# Shaping a minibinder against a ClpS domain

A single histidine sits at one edge of this site, beside a helical surface where hydrophobic side chains mingle with charged ones. The target is a ClpS adaptor core domain-containing protein from the PVC group of bacteria, and the binder is a 67-residue helical minibinder.

Target sequence: MNEHDSSKPNKANPPTVQTGSVAPRIKQLPQTQPPGLLPPWRVILHNDDKNDIEDVVRIIRRLTPLNQEESIARTLEAHKTGVSLLLVTHQERAELYVEQFQSCGLTVTAEADA

Starting binder: DSITREEVIEELKKIIELLSNGDIDKAFEEFEKLIKAVDGNDDFDELLLSALIEFWKLYKEVRERRS

Modelled complex:
């Protein structure tokens, strides 16, 4: 009986019933579903030897919500291993991070989280 | 107990000594451990940045000498 399932005031939910039939979509119940998940994207800092180390740290602090020791740790990790994950966010914001970091002279990339 | 400023300074001295002796990998490892021990306490922000600058200067000198 889901043809008329307009509504929805319904957060309360269960489907209802023994009815195994069909997850009729609609109803449900007050079916609550979790909020939509946004696809995560990784923002990755790559090692560079061109910038002074403190400038890299300051750029990270200016562009991201990372604190000082987090910014230092990401910078050291990038030098030690070649890359460091700065943060995870939505695709559009990740792409903006890439542009912002590149305008400051740093090599940063974004990729979908696997 | 949270780490004290005296303990942070003592660890930084050990890190610089490791680097001066050519123990580069260990010096990095110990710096990373110290960062975790600070655990977000921003009272150390300026000390850590100053220490990073001194660390990096010495690291580049050690790396450049190679001899």
């Amino acid at each position: 009986m889901n043809e008329h399932d307009s509504s929805k005031p319904n957060k309360a939910n269960p489907p209802t019933v023994q009815t195994g039939s069909v997850a009729p979509r609609i109803k449900q119940l007050p079916q609550t579903q979790p909020p939509g998940l946004l696809p995560p994207w990784r923002v990755i800092l790559h090692n560079d030897d061109k910038n002074d180390i403190e400038d890299v740290v300051r750029i990270i602090r200016r562009l991201t919500p990372l604190n000082q020791e987090e910014s230092i740790a990401r910078t050291l990790e990038a030098h030690k291993t070649g890359v460091s994950l700065l943060l995870v966010t939505h695709q559009e914001r990740a792409e903006l991070y890439v542009e912002q970091f590149q305008s400051c002279g740093l090599t940063v990339t974004a990729e979908a989280d696997a | 107990d949270s780490i004290t400023r005296e303990e942070v300074i003592e660890e930084l001295k050990k890190i610089i000594e490791l680097l001066s002796n050519g123990d580069i990998d260990k010096a990095f490892e110990e710096f990373e451990k110290l960062i975790k021990a600070v655990d977000g306490n921003d009272d150390f922000d300026e000390l850590l940045l100053s220490a990073l600058i001194e660390f990096w200067k010495l690291y580049k000198e050690v790396r450049e000498r190679r001899s």

Every structure here is modelled, and every statement about binding is a prediction drawn from those models, not a measurement. Mutations are always in the binder, and each variant is built from and compared with the running best, initially the starting design.

## The hydrophobic patch

What do E32->Q, V38->T and L52->A do?

Result: The variant is predicted to bind more tightly and becomes the running best, carrying all three mutations forward. Q32 trades a salt bridge with the target's K80 for packing and a backbone hydrogen bond at A73. L52 rested against the target's I53, I72 and L76, which A52 only grazes, while position 38 stays peripheral. A smaller residue 52 may let the helices settle closer, but no mutation is tested alone.

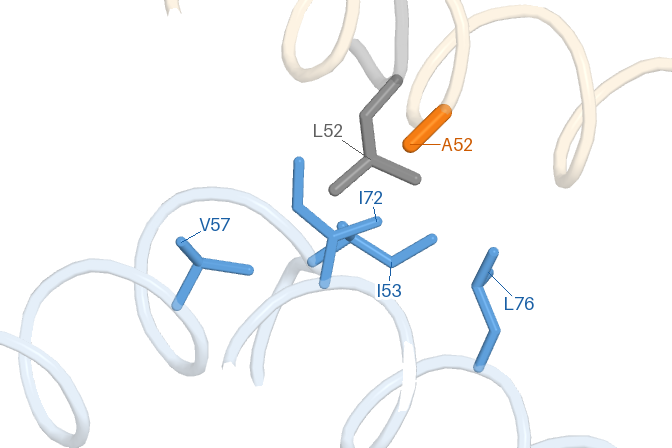
L52->A near the target's I53, I72 and L76, with the old side chain gray, the new one orange and target residues blue. These views use one predicted model apiece and draw its polar contacts as dashes; the text counts only contacts that most of the models share.

How does the binder fare with D39->Q, A52->M and W56->Q?

Result: Computed binding drops sharply, and no reliable pose emerges. W56 covered the target's I53, L76, H79 and K80, a span glutamine probably cannot match. Methionine also adds bulk at 52, and D39's hydrogen bond to the target's N67 is put at risk.

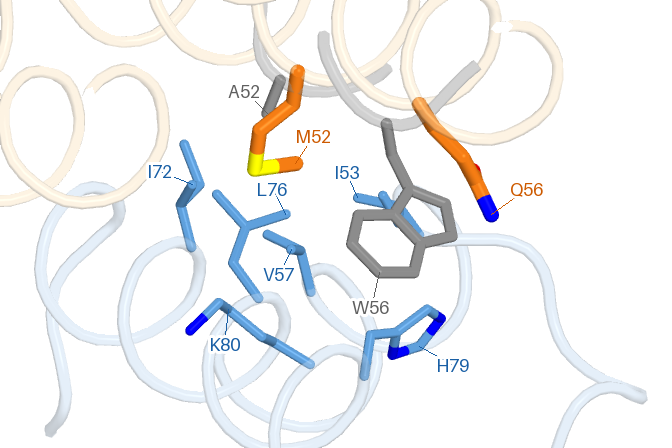
W56->Q and A52->M, overlaid on the earlier pose, near the target's I53, L76, H79 and K80.

What about F28->M, K36->A and L49->K?

Result: Predicted affinity decreases greatly, leaving the binder's placement uncertain. F28 lay against the target's L76 and K80, and L49 against E54 and V57; K36 had no lasting contact. Lysine might pair with that glutamate, but burying its charge beside valine could be costly.

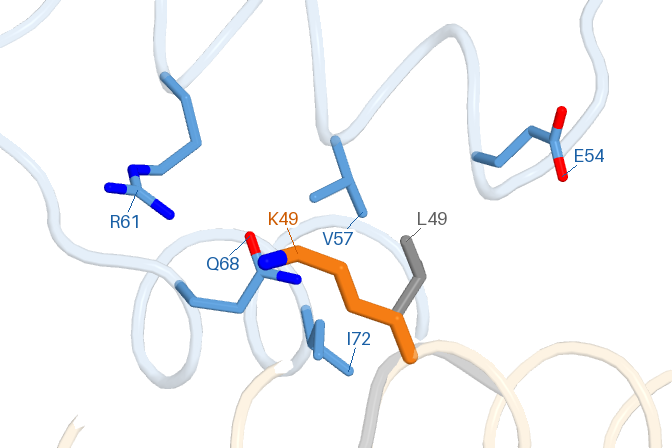
L49->K, overlaid on the earlier pose, near the target's E54 and V57.

## The loop and its neighbors

What follows from S20->R, D45->A and R63->A?

Result: The variant is predicted to bind more weakly. Positions 20 and 63 make no stable target contact before or after. A45 keeps the packing and backbone hydrogen bond with the target's Q68 and removes a negative charge near E69, so the contacts do not explain the decline.

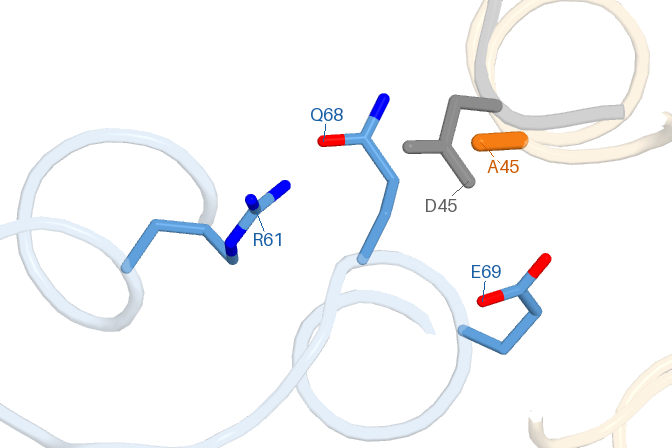
D45->A near the target's R61, Q68 and E69.

Do I35->A, D39->Y and Y59->S change the prediction?

Result: The modelled interface deteriorates badly, with no dependable pose. I35 packed against the target's E69 and A73, and Y59 against K80, so shrinking both probably strips away contact surface. Tyrosine also puts a bulky ring where D39 hydrogen-bonded to the target's N67.

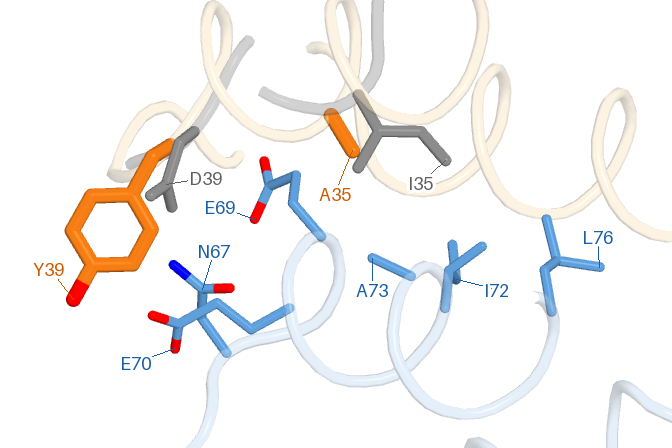
D39->Y and I35->A near the target's N67, E69 and A73.

How do F31->M, D45->P and L49->M compare with the running best?

Result: Computed binding goes down steeply. M31 still meets the target's L76, and M49 adds the target's I53 and I72 to leucine's contacts. P45, however, loses the backbone hydrogen bond to the target's Q68 and most of that packing. Proline has no backbone NH to donate, making it a plausible culprit, though losing the ring at 31 may also matter.

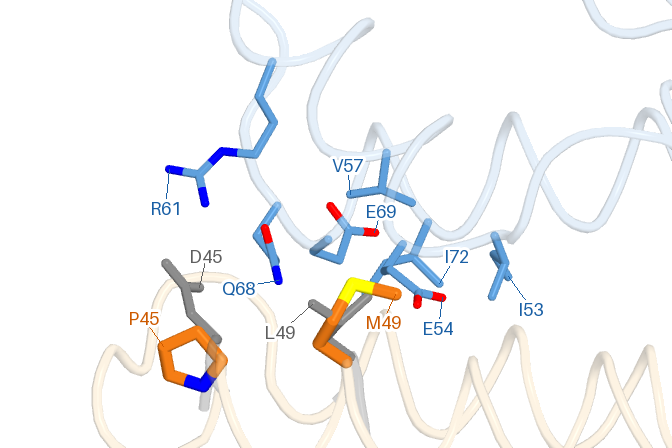
L49->M and D45->P near the target's I53, V57, Q68 and I72.

What happens with Q32->R, I35->K and G40->S?

Result: Predicted affinity falls a long way, and the pose is unresolved. Q32 and I35 both sat against the target's A73, whose methyl group offers little to two long cations, despite nearby glutamates. G40 only brushed the target's N67 and E69, but may give the loop useful flexibility.

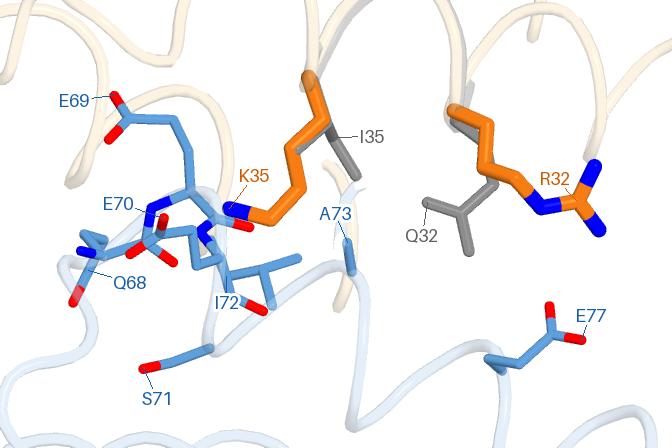
I35->K and Q32->R, overlaid on the earlier pose, near the target's E69 and A73.

And with D45->N, A52->V and Y59->A?

Result: The variant is predicted to bind far more weakly and cannot be placed with confidence. Asparagine is a modest change beside the target's Q68. Branched valine may crowd the target's I53, I72 and L76, while alanine removes the ring that leaned on K80.

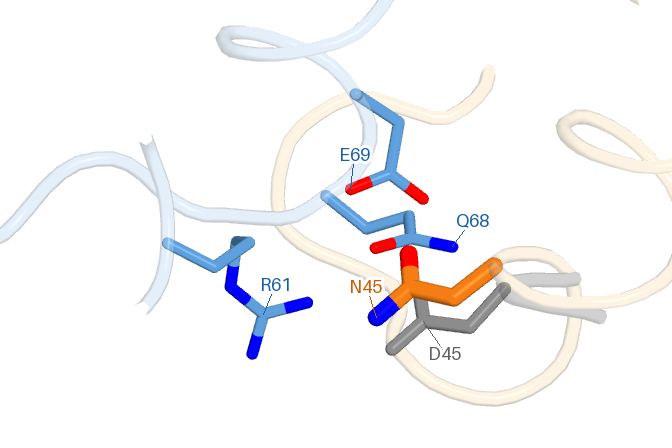
D45->N, overlaid on the earlier pose, near the target's R61, Q68 and E69.

## The rim and the helix faces

What is the effect of F28->Y, D39->G and Y59->H?

Result: The modelled interface deteriorates markedly. Y28 adds the target's E77 to its contacts with L76 and K80, and H59 leaves K80 to pack and hydrogen-bond with the target's H79. G39 loses the hydrogen bond to the target's N67. The new contacts apparently fail to repay the losses.

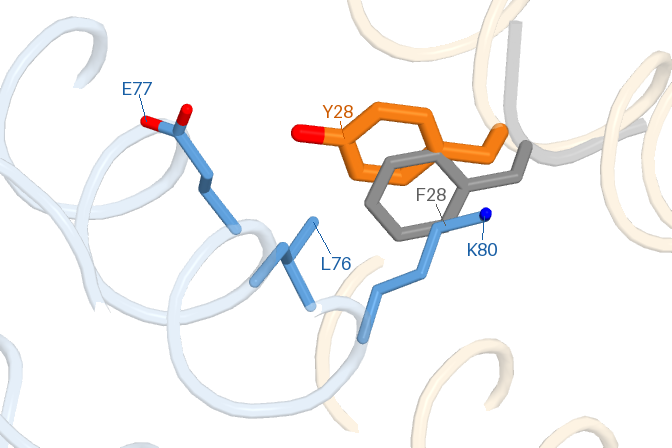
F28->Y near the target's L76, E77 and K80.

Where do F28->M, L48->M and L49->Y lead?

Result: Computed binding falls heavily, without a trustworthy pose. L48 packed against the target's E69, and F28 against L76 and K80; flexible methionines may fit these places less well. A rigid tyrosine at 49 could be too broad beside the target's E54 and V57.

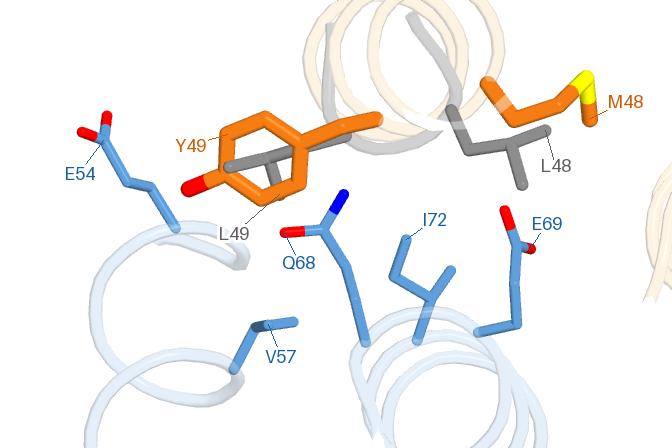
L49->Y and L48->M near the target's E54, V57 and E69.

How do F28->Y, Q32->V and D39->L perform?

Result: Predicted affinity decreases. Y28 keeps phenylalanine's contacts with the target's L76 and K80, but V32 loses its hold on A73, and L39 packs against E69 instead of bonding to N67. The two lost hydrogen bonds are a reasonable explanation.

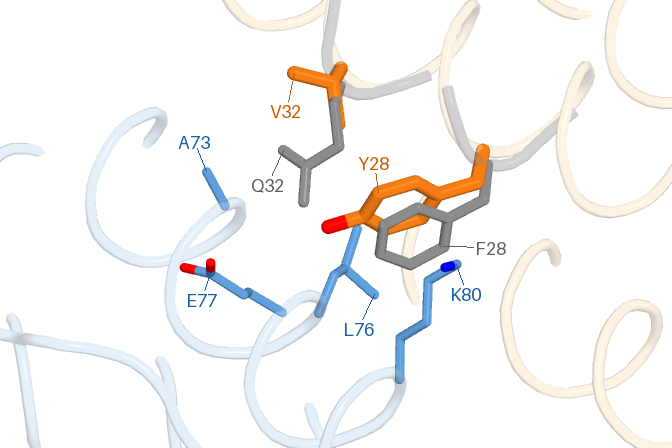
F28->Y and Q32->V near the target's A73, L76 and K80.

What comes of F31->Y, A52->L and I53->D?

Result: The variant is predicted to bind much more weakly, and its pose is uncertain. The binder's I53 touched the target's I53; aspartate brings charge to that nonpolar contact, close to the target's D52 and E54. Y31 adds a hydroxyl where F31 met the target's L76. The starting design docks with L52, so that reversal is unlikely to be the whole cause.

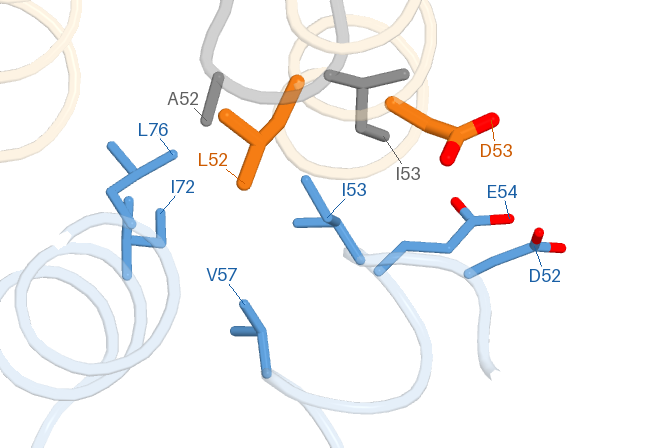
A52->L and I53->D near the target's D52, I53, E54 and L76.

## Packing around the target's I72

What do I35->V, L49->N and Y59->V bring?

Result: Computed binding goes down sharply, with no convincing pose. Valine shortens the reach toward the target's E69 and A73 from position 35, and toward K80 from 59. Polar asparagine is probably a poor partner for the target's V57.

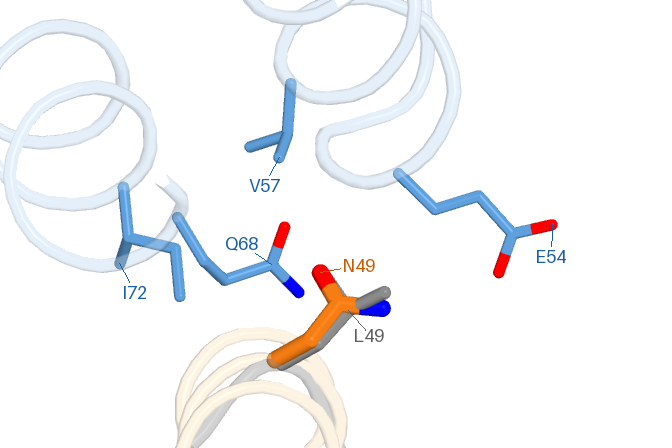
L49->N, overlaid on the earlier pose, near the target's E54, V57 and I72.

How does the interface respond to I35->K, G40->N and L48->T?

Result: It deteriorates severely in the model, which finds no secure placement. I35 and L48 both packed against the target's E69. A possible salt bridge from lysine seems not to compensate for replacing them, and N40 may also alter the loop.

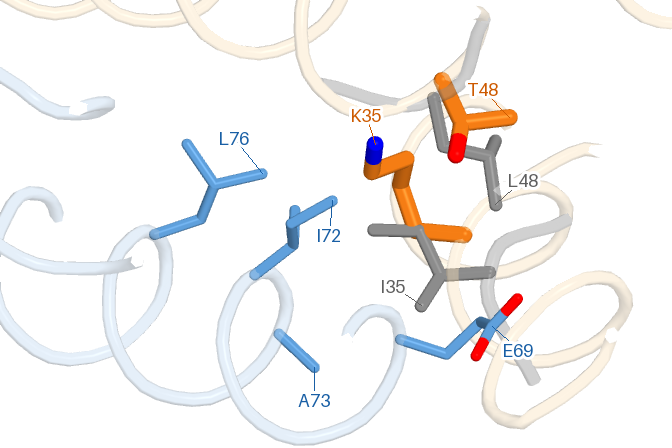
I35->K and L48->T, overlaid on the earlier pose, near the target's E69, I72 and A73.

What is the outcome of I35->L, D39->S and L49->M?

Result: Predicted affinity increases, and this variant becomes the running best with all three mutations kept. L35 adds the target's I72 to its contacts with E69 and A73. M49 reaches the target's I53 and I72 as well as E54 and V57. S39 preserves the hydrogen bond to the target's N67 without placing a negative charge near E69. Fuller packing and less repulsion may both help; M49 was not enough earlier, alongside M31 and P45.

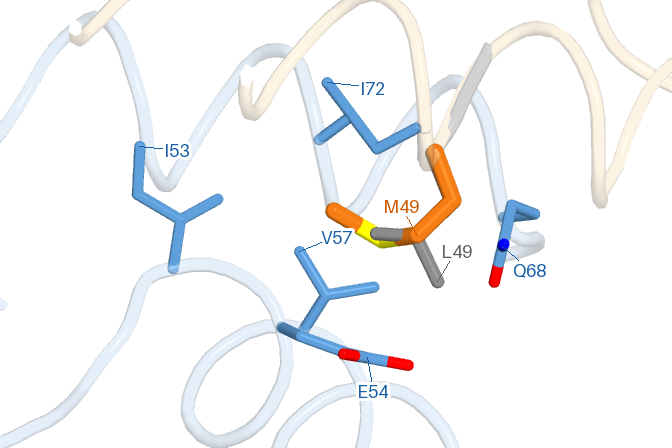
L49->M near the target's I53, E54, V57 and I72.

What changes with L12->F, F31->M and I53->V?

Result: Computed binding goes down substantially. Position 12 stays off the interface, M31 still touches the target's L76, and V53 meets the target's I53 and E54. Elsewhere, D25 gains a salt bridge with the target's K80, and S39 packs and hydrogen-bonds with E69. However, L48 loses the target's E69, M49 loses I72 and W56 loses L76, suggesting a shift that trades central packing for polar contacts at the edges.

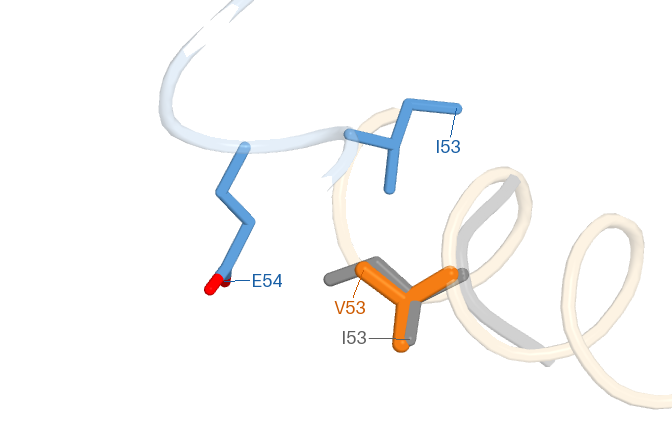
I53->V near the target's I53 and E54.

## What this target wants

The best design carries E32->Q, I35->L, V38->T, D39->S, L49->M and L52->A. It has a confidently modelled interface and is predicted to bind far more tightly than the starting design.

Final binder: DSITREEVIEELKKIIELLSNGDIDKAFEEFQKLLKATSGNDDFDELLMSAAIEFWKLYKEVRERRS

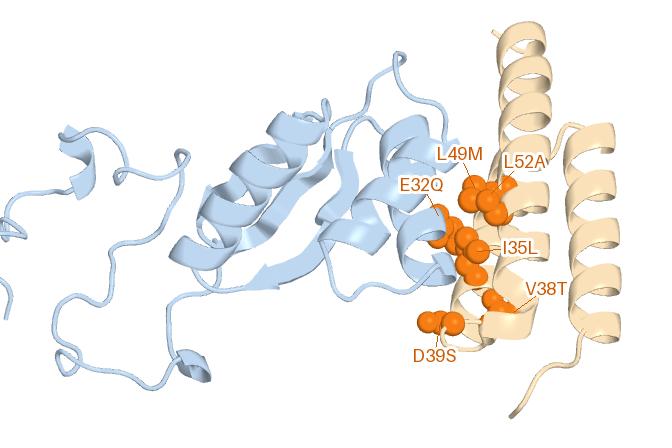
The final complex, with the target pale blue, the binder pale orange and side chains that differ from the start as orange spheres.

Because mutations always came in threes, single-position preferences are inferences. The predictions favor hydrophobic coverage of the target's I53, V57, I72 and L76, supplied by the binder's L35, M49, F31 and W56, with a small alanine at 52. Around these, the binder's F28 and Y59 lean on the target's K80, its L48 on E69 and its I53 on E54.

The favored polar anchors are Q32 to the target's A73 backbone, a small, neutral S39 to N67, and D45, which makes a backbone hydrogen bond with Q68 and, in the final model, a salt bridge with R61.

The predictions argue against charged or polar replacements at binder positions 35, 49 and 53, proline at 45, renewed bulk at 52, and giving up the aromatic rings at 28, 31, 56 and 59. Extra polar contacts at the rim do not appear to make up for lost central packing.